The target is a Crp/Fnr family transcriptional regulator from Listeriaceae: MMNFFEFHENILRDDFFEKYLDDKLSKKSKKIITKVYYTDKNKVAIIKSGLFICERQSIILKKGDYIYNQDTELVAIETGEIQEFNVTELVSLLEKEELLSNFYLVLVNQYYKRIHFLKSMVSFSSRDRVKFLLERINVYATNELDVYDIGIRQVARFCNCSLNTVKKAM

The starting binder is a nanobody, numbered sequentially along its chain: QVQLQESGGGLVQAGGSLRLSCAASGNPVSELSIGWYRQAPGKEREFVAAIFFDGSTEYADSVKGRFTISRDNAKNTVYLQMNSLKPEDTAVYYCASLWTNYWGQGTQVTVSS

The site is a largely helical stretch of the target, where charged Lys131, Glu135 and Arg136 mix with Phe132, Leu134, Asn138, Val139 and Tyr140, flanked by loop residues Phe124 and Glu144. The binder starts with Phe52 and Phe53 of CDR2, and Leu98 and Trp99 of CDR3, resting on this surface. All structures and outcomes here are computed, and none has experimental support.

Is the S33R candidate predicted to bind worse than the starting design? Yes, far worse. The binder's Ser33, in CDR1, hydrogen-bonds to the target's Glu135. Arginine could in principle pair with that acid, but no reliable complex emerges, perhaps because so long a side chain lacks room.

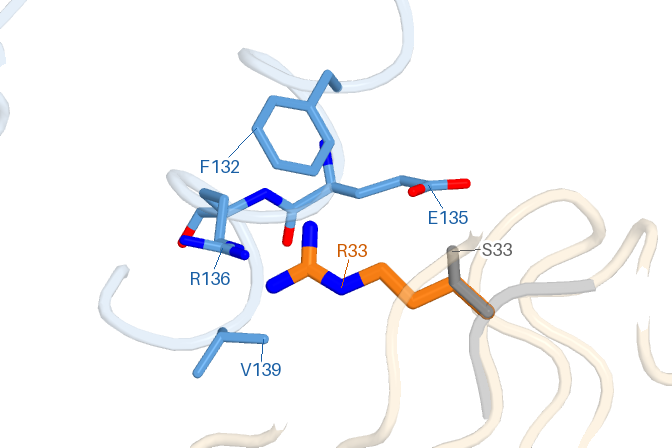
S33R overlaid on the earlier pose near the target's Glu135 and Arg136, with the old side chain gray, the new one orange and target residues blue. The close-ups each come from a single predicted structure, whose polar contacts are dashed; only those that persist from model to model count as bonds in the text.

Does S33G+W99R make a better binder in the model? Yes, it does, and it becomes the working design. Gly33 reaches Glu135 through its backbone. Arg99 keeps tryptophan's contacts with the target's Lys131 and Leu134 and bonds to the backbone of Ala169, despite sharing Lys131's positive charge. The binder's Phe53 and Leu98 gain backbone hydrogen bonds to Glu135 and Asn138, suggesting a closer fit, though neither edit can be credited alone.

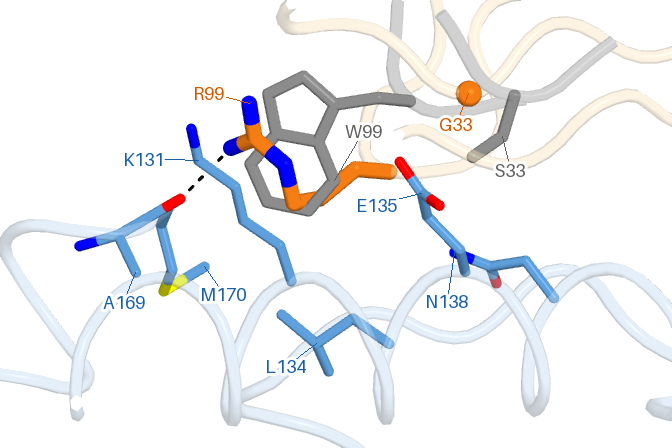
S33G+W99R with the target's Lys131, Leu134, Glu135 and Ala169.

Is F52W+S56I likely to hurt the interaction? Yes, badly, and no dependable pose is found. In CDR2, Phe52 lies against the target's Glu135, Arg136 and Val139, while Ser56 hydrogen-bonds to Arg136. Tryptophan may be too bulky, and isoleucine has no hydroxyl to continue that bond.

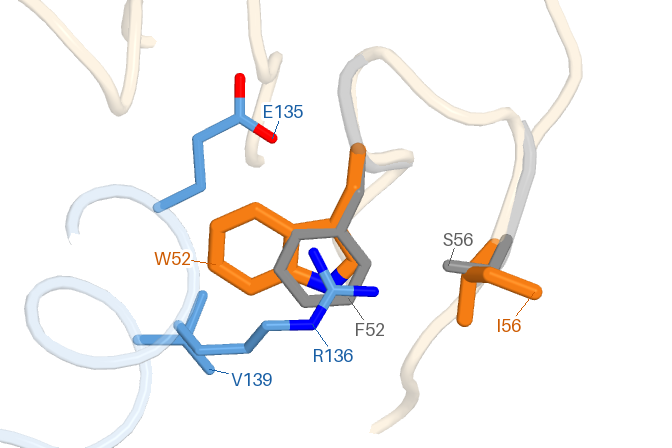
F52W+S56I overlaid on the earlier pose near the target's Glu135, Arg136 and Val139.

Should we expect F52A+R99M to boost binding? No, expect a steep decline. Alanine removes the ring covering Val139 and its neighbors, and methionine lacks the polar tip that reaches Ala169. Either loss could explain why the model cannot place this candidate convincingly.

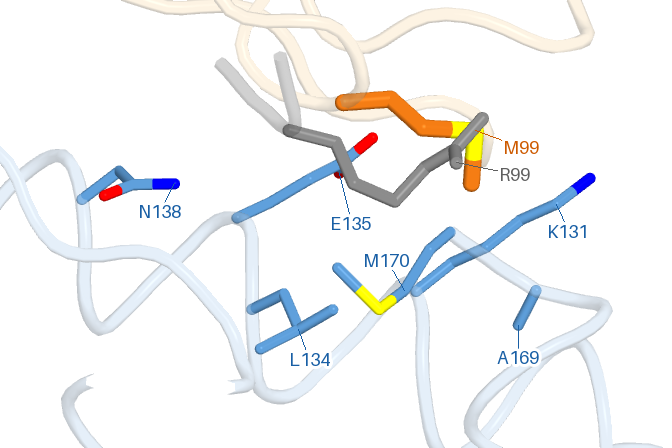
R99M overlaid on the earlier pose near the target's Lys131, Leu134 and Ala169.

Is the L98R candidate a poorer predicted binder than the working design? Yes, by a wide margin. The binder's Leu98 nestles against Glu135 and Val139. Arginine touches Asn138 and bonds to its backbone but gives up both of those contacts, suggesting that this spot prefers a compact nonpolar group.

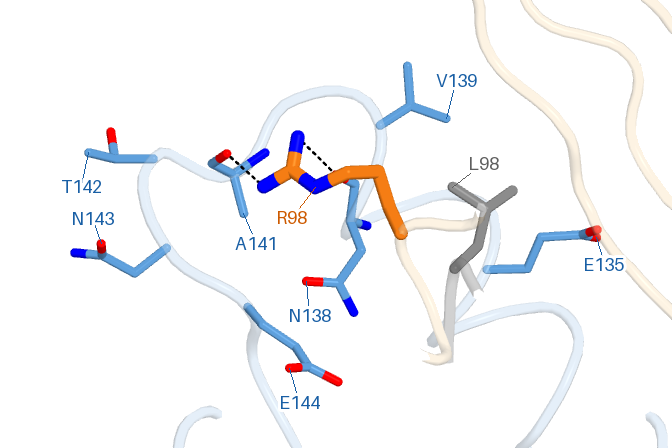
L98R with the target's Glu135, Asn138 and Val139.

Does L98N+N101D improve modelled binding? No, it is far worse, with no trustworthy pose. Both edits are in CDR3. Asparagine puts a polar group where leucine meets Val139, and aspartate turns Asn101, a hydrogen-bond partner of the target's Glu144, into an acid that may repel it.

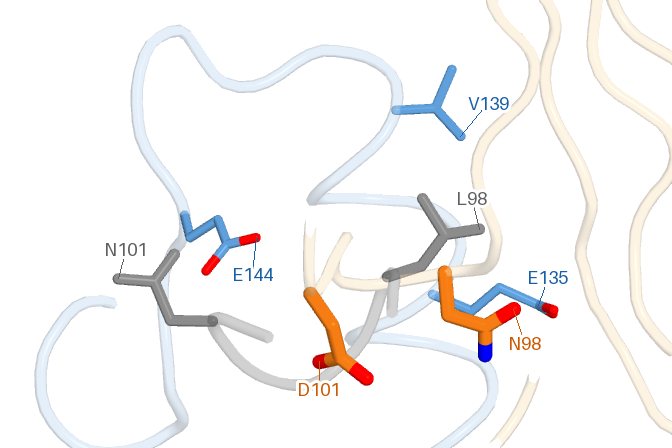
L98N+N101D with the target's Glu135, Val139 and Glu144.

Would G33S+R99L be expected to harm the interaction? Yes, severely. The restored Ser33 bonds to Glu135, and Leu99 lies along Lys131, Leu134 and Glu135 without arginine's link to Ala169. The backbone bonds from the binder's Phe53 and Leu98 disappear, as does Asn101's bond to Glu144. Nonpolar contact at position 99 seems insufficient, at least with serine at 33.

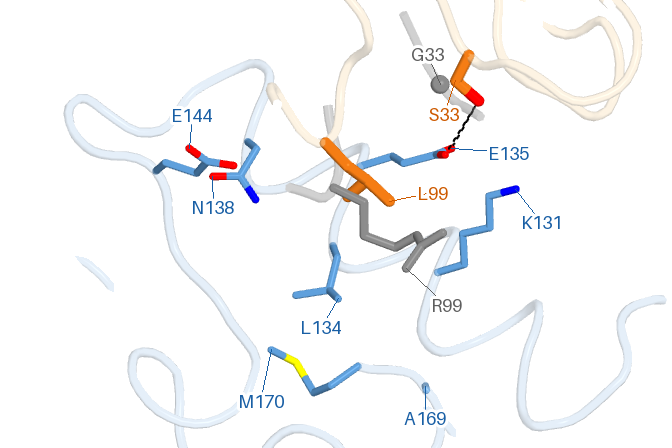
G33S+R99L with the target's Lys131, Leu134, Glu135 and Ala169.

Should we expect a gain from F52W+F53T? No, expect a large drop, and the pose becomes uncertain. The binder's Phe53 spans the target's Phe124, Asp128, Lys131, Phe132 and Glu135, a patch threonine is probably too small to cover. Tryptophan at 52 again comes with another edit, so its share remains unclear.

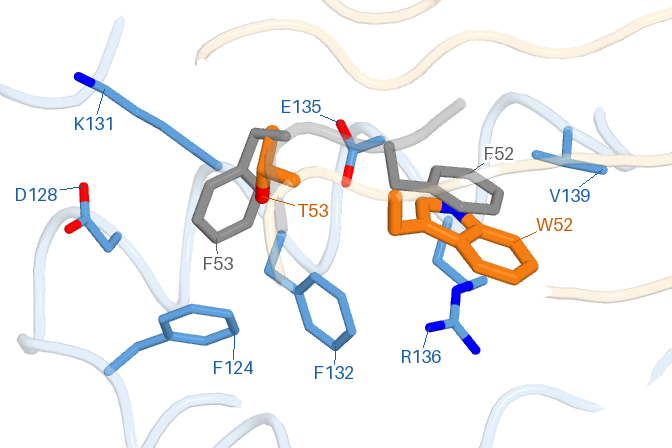
F52W+F53T with the target's Phe124, Phe132, Glu135 and Val139.

Is the G33T+L98P candidate predicted to be weaker than the working design? Yes, much weaker. Thr33 still bonds to Glu135, but Pro98 sits against Asn138 and Val139, losing leucine's contact with Glu135 and its backbone bond. The binder shifts, and its Phe53 leaves Asp128 and Lys131. Added bulk at 33 or a stiffer CDR3 could be responsible.

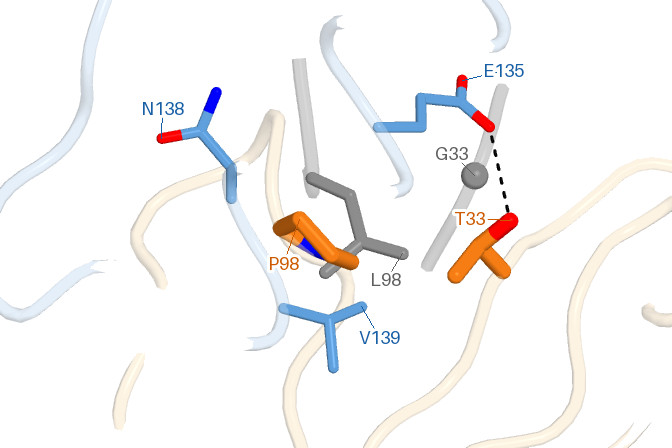
G33T+L98P with the target's Glu135, Asn138 and Val139.

Does L98F make a better binder by prediction? No, a worse one. The ring touches Asn138 and Val139, but leucine's contact with Glu135 and backbone bond to Asn138 are gone. The neighboring Arg99 also lets go of the target's Leu134 and Ala169. Shape appears to matter here as well as hydrophobicity.

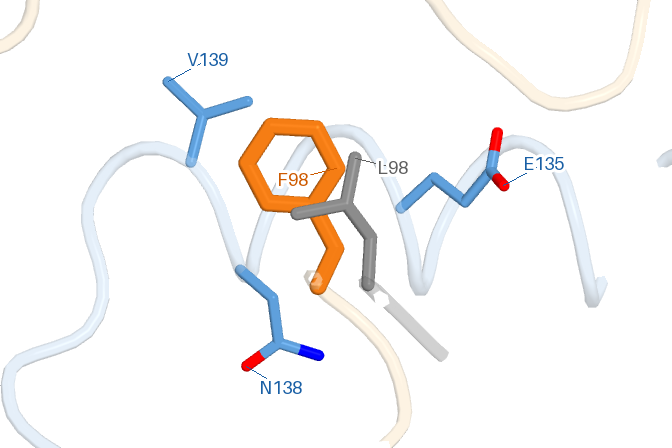
L98F with the target's Glu135, Asn138 and Val139.

Is F53N+L98I likely to damage binding? Yes, greatly, and no credible arrangement is found. Asparagine replaces the ring beside the target's Phe124 and Phe132 with a small polar group. Isoleucine branches closer to the backbone than leucine and may fit differently against Val139. The two effects cannot be separated.

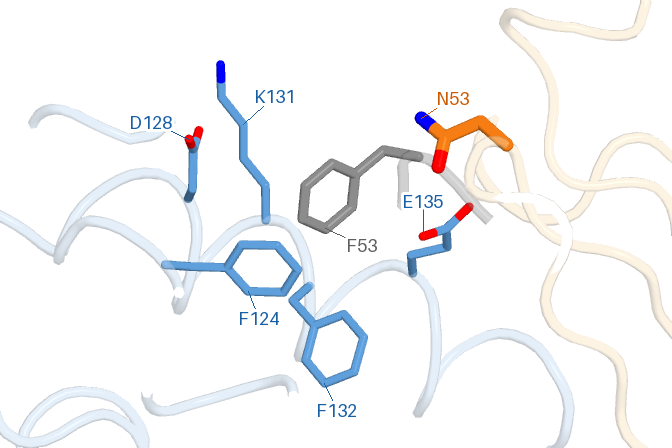
F53N with the target's Phe124, Lys131 and Phe132.

Should we expect F53L+L98F to strengthen binding? No, expect a decline. Leu53 keeps Phe124, Asp128 and the backbone bond to Glu135, but covers less of the helix, losing Lys131 and Phe132. Phe98 touches Glu135 and Val139 without bonding to Asn138, and Arg99 again loses Leu134 and Ala169. Since L98F is already unfavorable alone, the cost of Leu53 is uncertain.

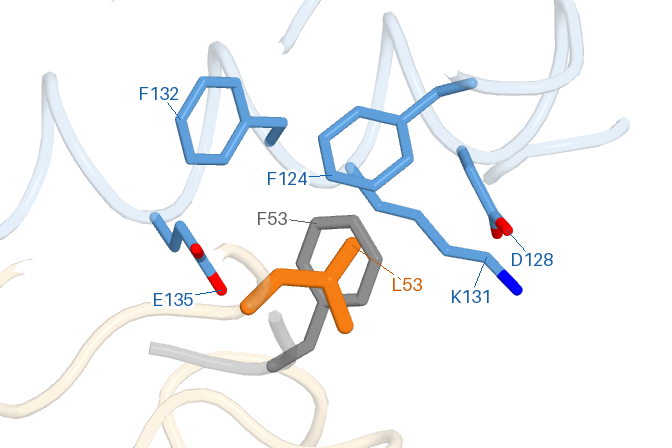
F53L with the target's Phe124, Asp128, Lys131 and Phe132.

Is the E31Q+F52E candidate computed to bind worse than the working design? Yes, far worse, with no reliable placement. The binder's Glu31, in CDR1, has no lasting contact to lose. Suspicion therefore falls more on position 52, where an acid replaces the ring next to the target's acidic Glu135 and nonpolar Val139.

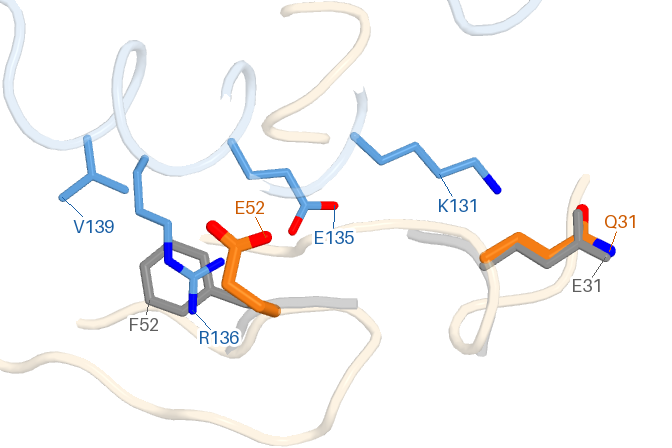
E31Q+F52E overlaid on the earlier pose near the target's Lys131, Glu135 and Val139.

Does A50P+E58W raise predicted binding? No, it lowers it sharply and leaves the pose unresolved. In CDR2, Ala50 only grazes Val139, while Glu58 leans on the target's Tyr140 and hydrogen-bonds to it. Proline may distort the binder's strand, and tryptophan cannot accept a hydrogen bond as glutamate does.

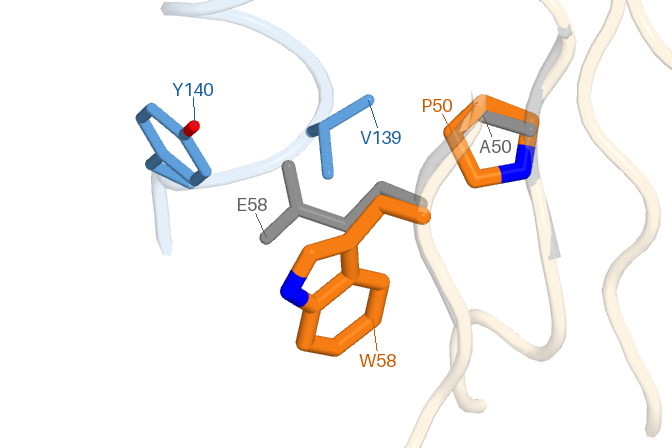
A50P+E58W overlaid on the earlier pose near the target's Val139 and Tyr140.

Is F52Y likely to hurt the interaction? No, it should help, and it is carried into the working design. Tyrosine keeps phenylalanine's contacts with Glu135, Arg136 and Val139. The binder's framework Tyr37 gains a bond to the backbone of Asn138, and Arg99 settles against Glu135, while the bonds from Arg99 to Ala169 and Asn101 to Glu144 are lost. The added hydroxyl shows no bond of its own, so the contacts do not fully explain the gain.

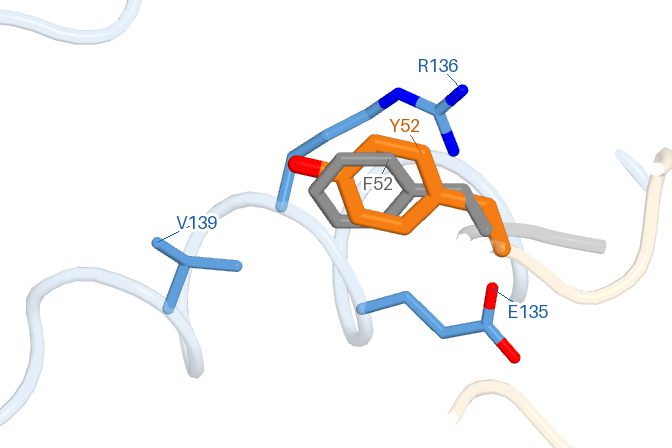
F52Y with the target's Glu135, Arg136 and Val139.

Should we expect E31D+T100G to boost binding? Yes, a boost is likely, and both edits stay. Asp31 forms a salt bridge with the target's Lys131, which the longer glutamate does not steadily engage. In CDR3, Gly100 keeps threonine's backbone bond to Glu144. The salt bridge is a plausible cause, although glycine may also let the loop settle.

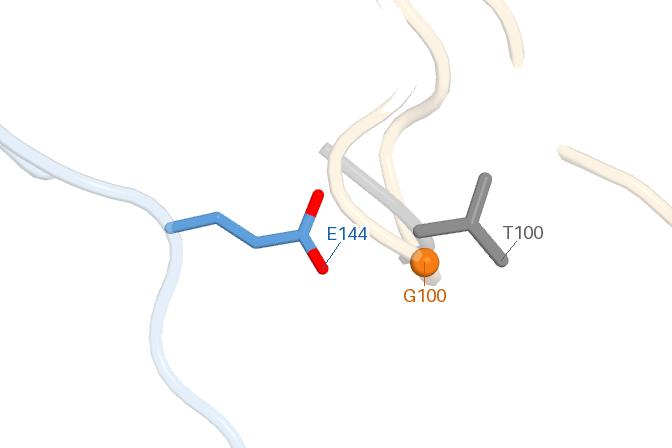
T100G with the target's Glu144.

That candidate is the best overall, carrying E31D+S33G+F52Y+W99R+T100G. It has a confidently modelled interface and is predicted to bind far better than the start: QVQLQESGGGLVQAGGSLRLSCAASGNPVSDLGIGWYRQAPGKEREFVAAIYFDGSTEYADSVKGRFTISRDNAKNTVYLQMNSLKPEDTAVYYCASLRGNYWGQGTQVTVSS

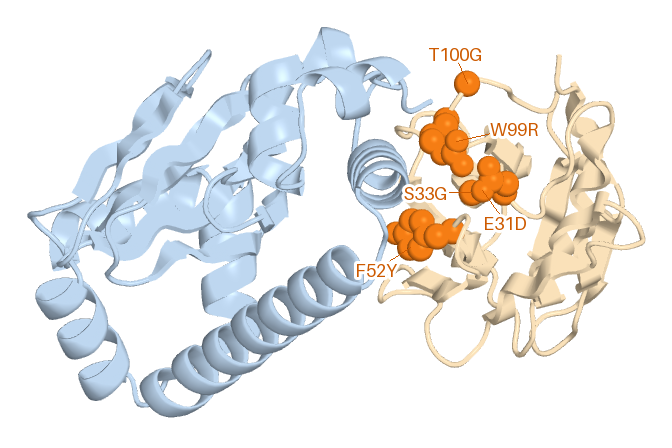
The final complex, with the target pale blue, the binder pale orange and side chains that differ from the start as orange spheres.

For this target, the predictions favor a binder that combines nonpolar cover of the helix with backbone hydrogen bonds to Glu135, Asn138 and Glu144. The core is tyrosine at binder position 52 over Arg136 and Val139, phenylalanine at 53 across Phe124 and Phe132, and leucine at 98 against Glu135 and Val139. Glycines at 33 and 100 accompany this fit, bonding through their backbones.

Around that core, the favored design matches the target's charges: Asp31 pairs with Lys131, Asp54 with Arg136, and Arg99 with Glu135. Ser56 and Glu58 add hydrogen bonds to Arg136 and Tyr140.

The clearest things to avoid are arginine at 33 and arginine or phenylalanine at 98, each unfavorable by itself. With less certainty, since these edits come in pairs, the predictions also discourage tryptophan, alanine or glutamate at 52, smaller side chains at 53, nonpolar replacements for Arg99, an acid at 101, and proline at 50 or 98.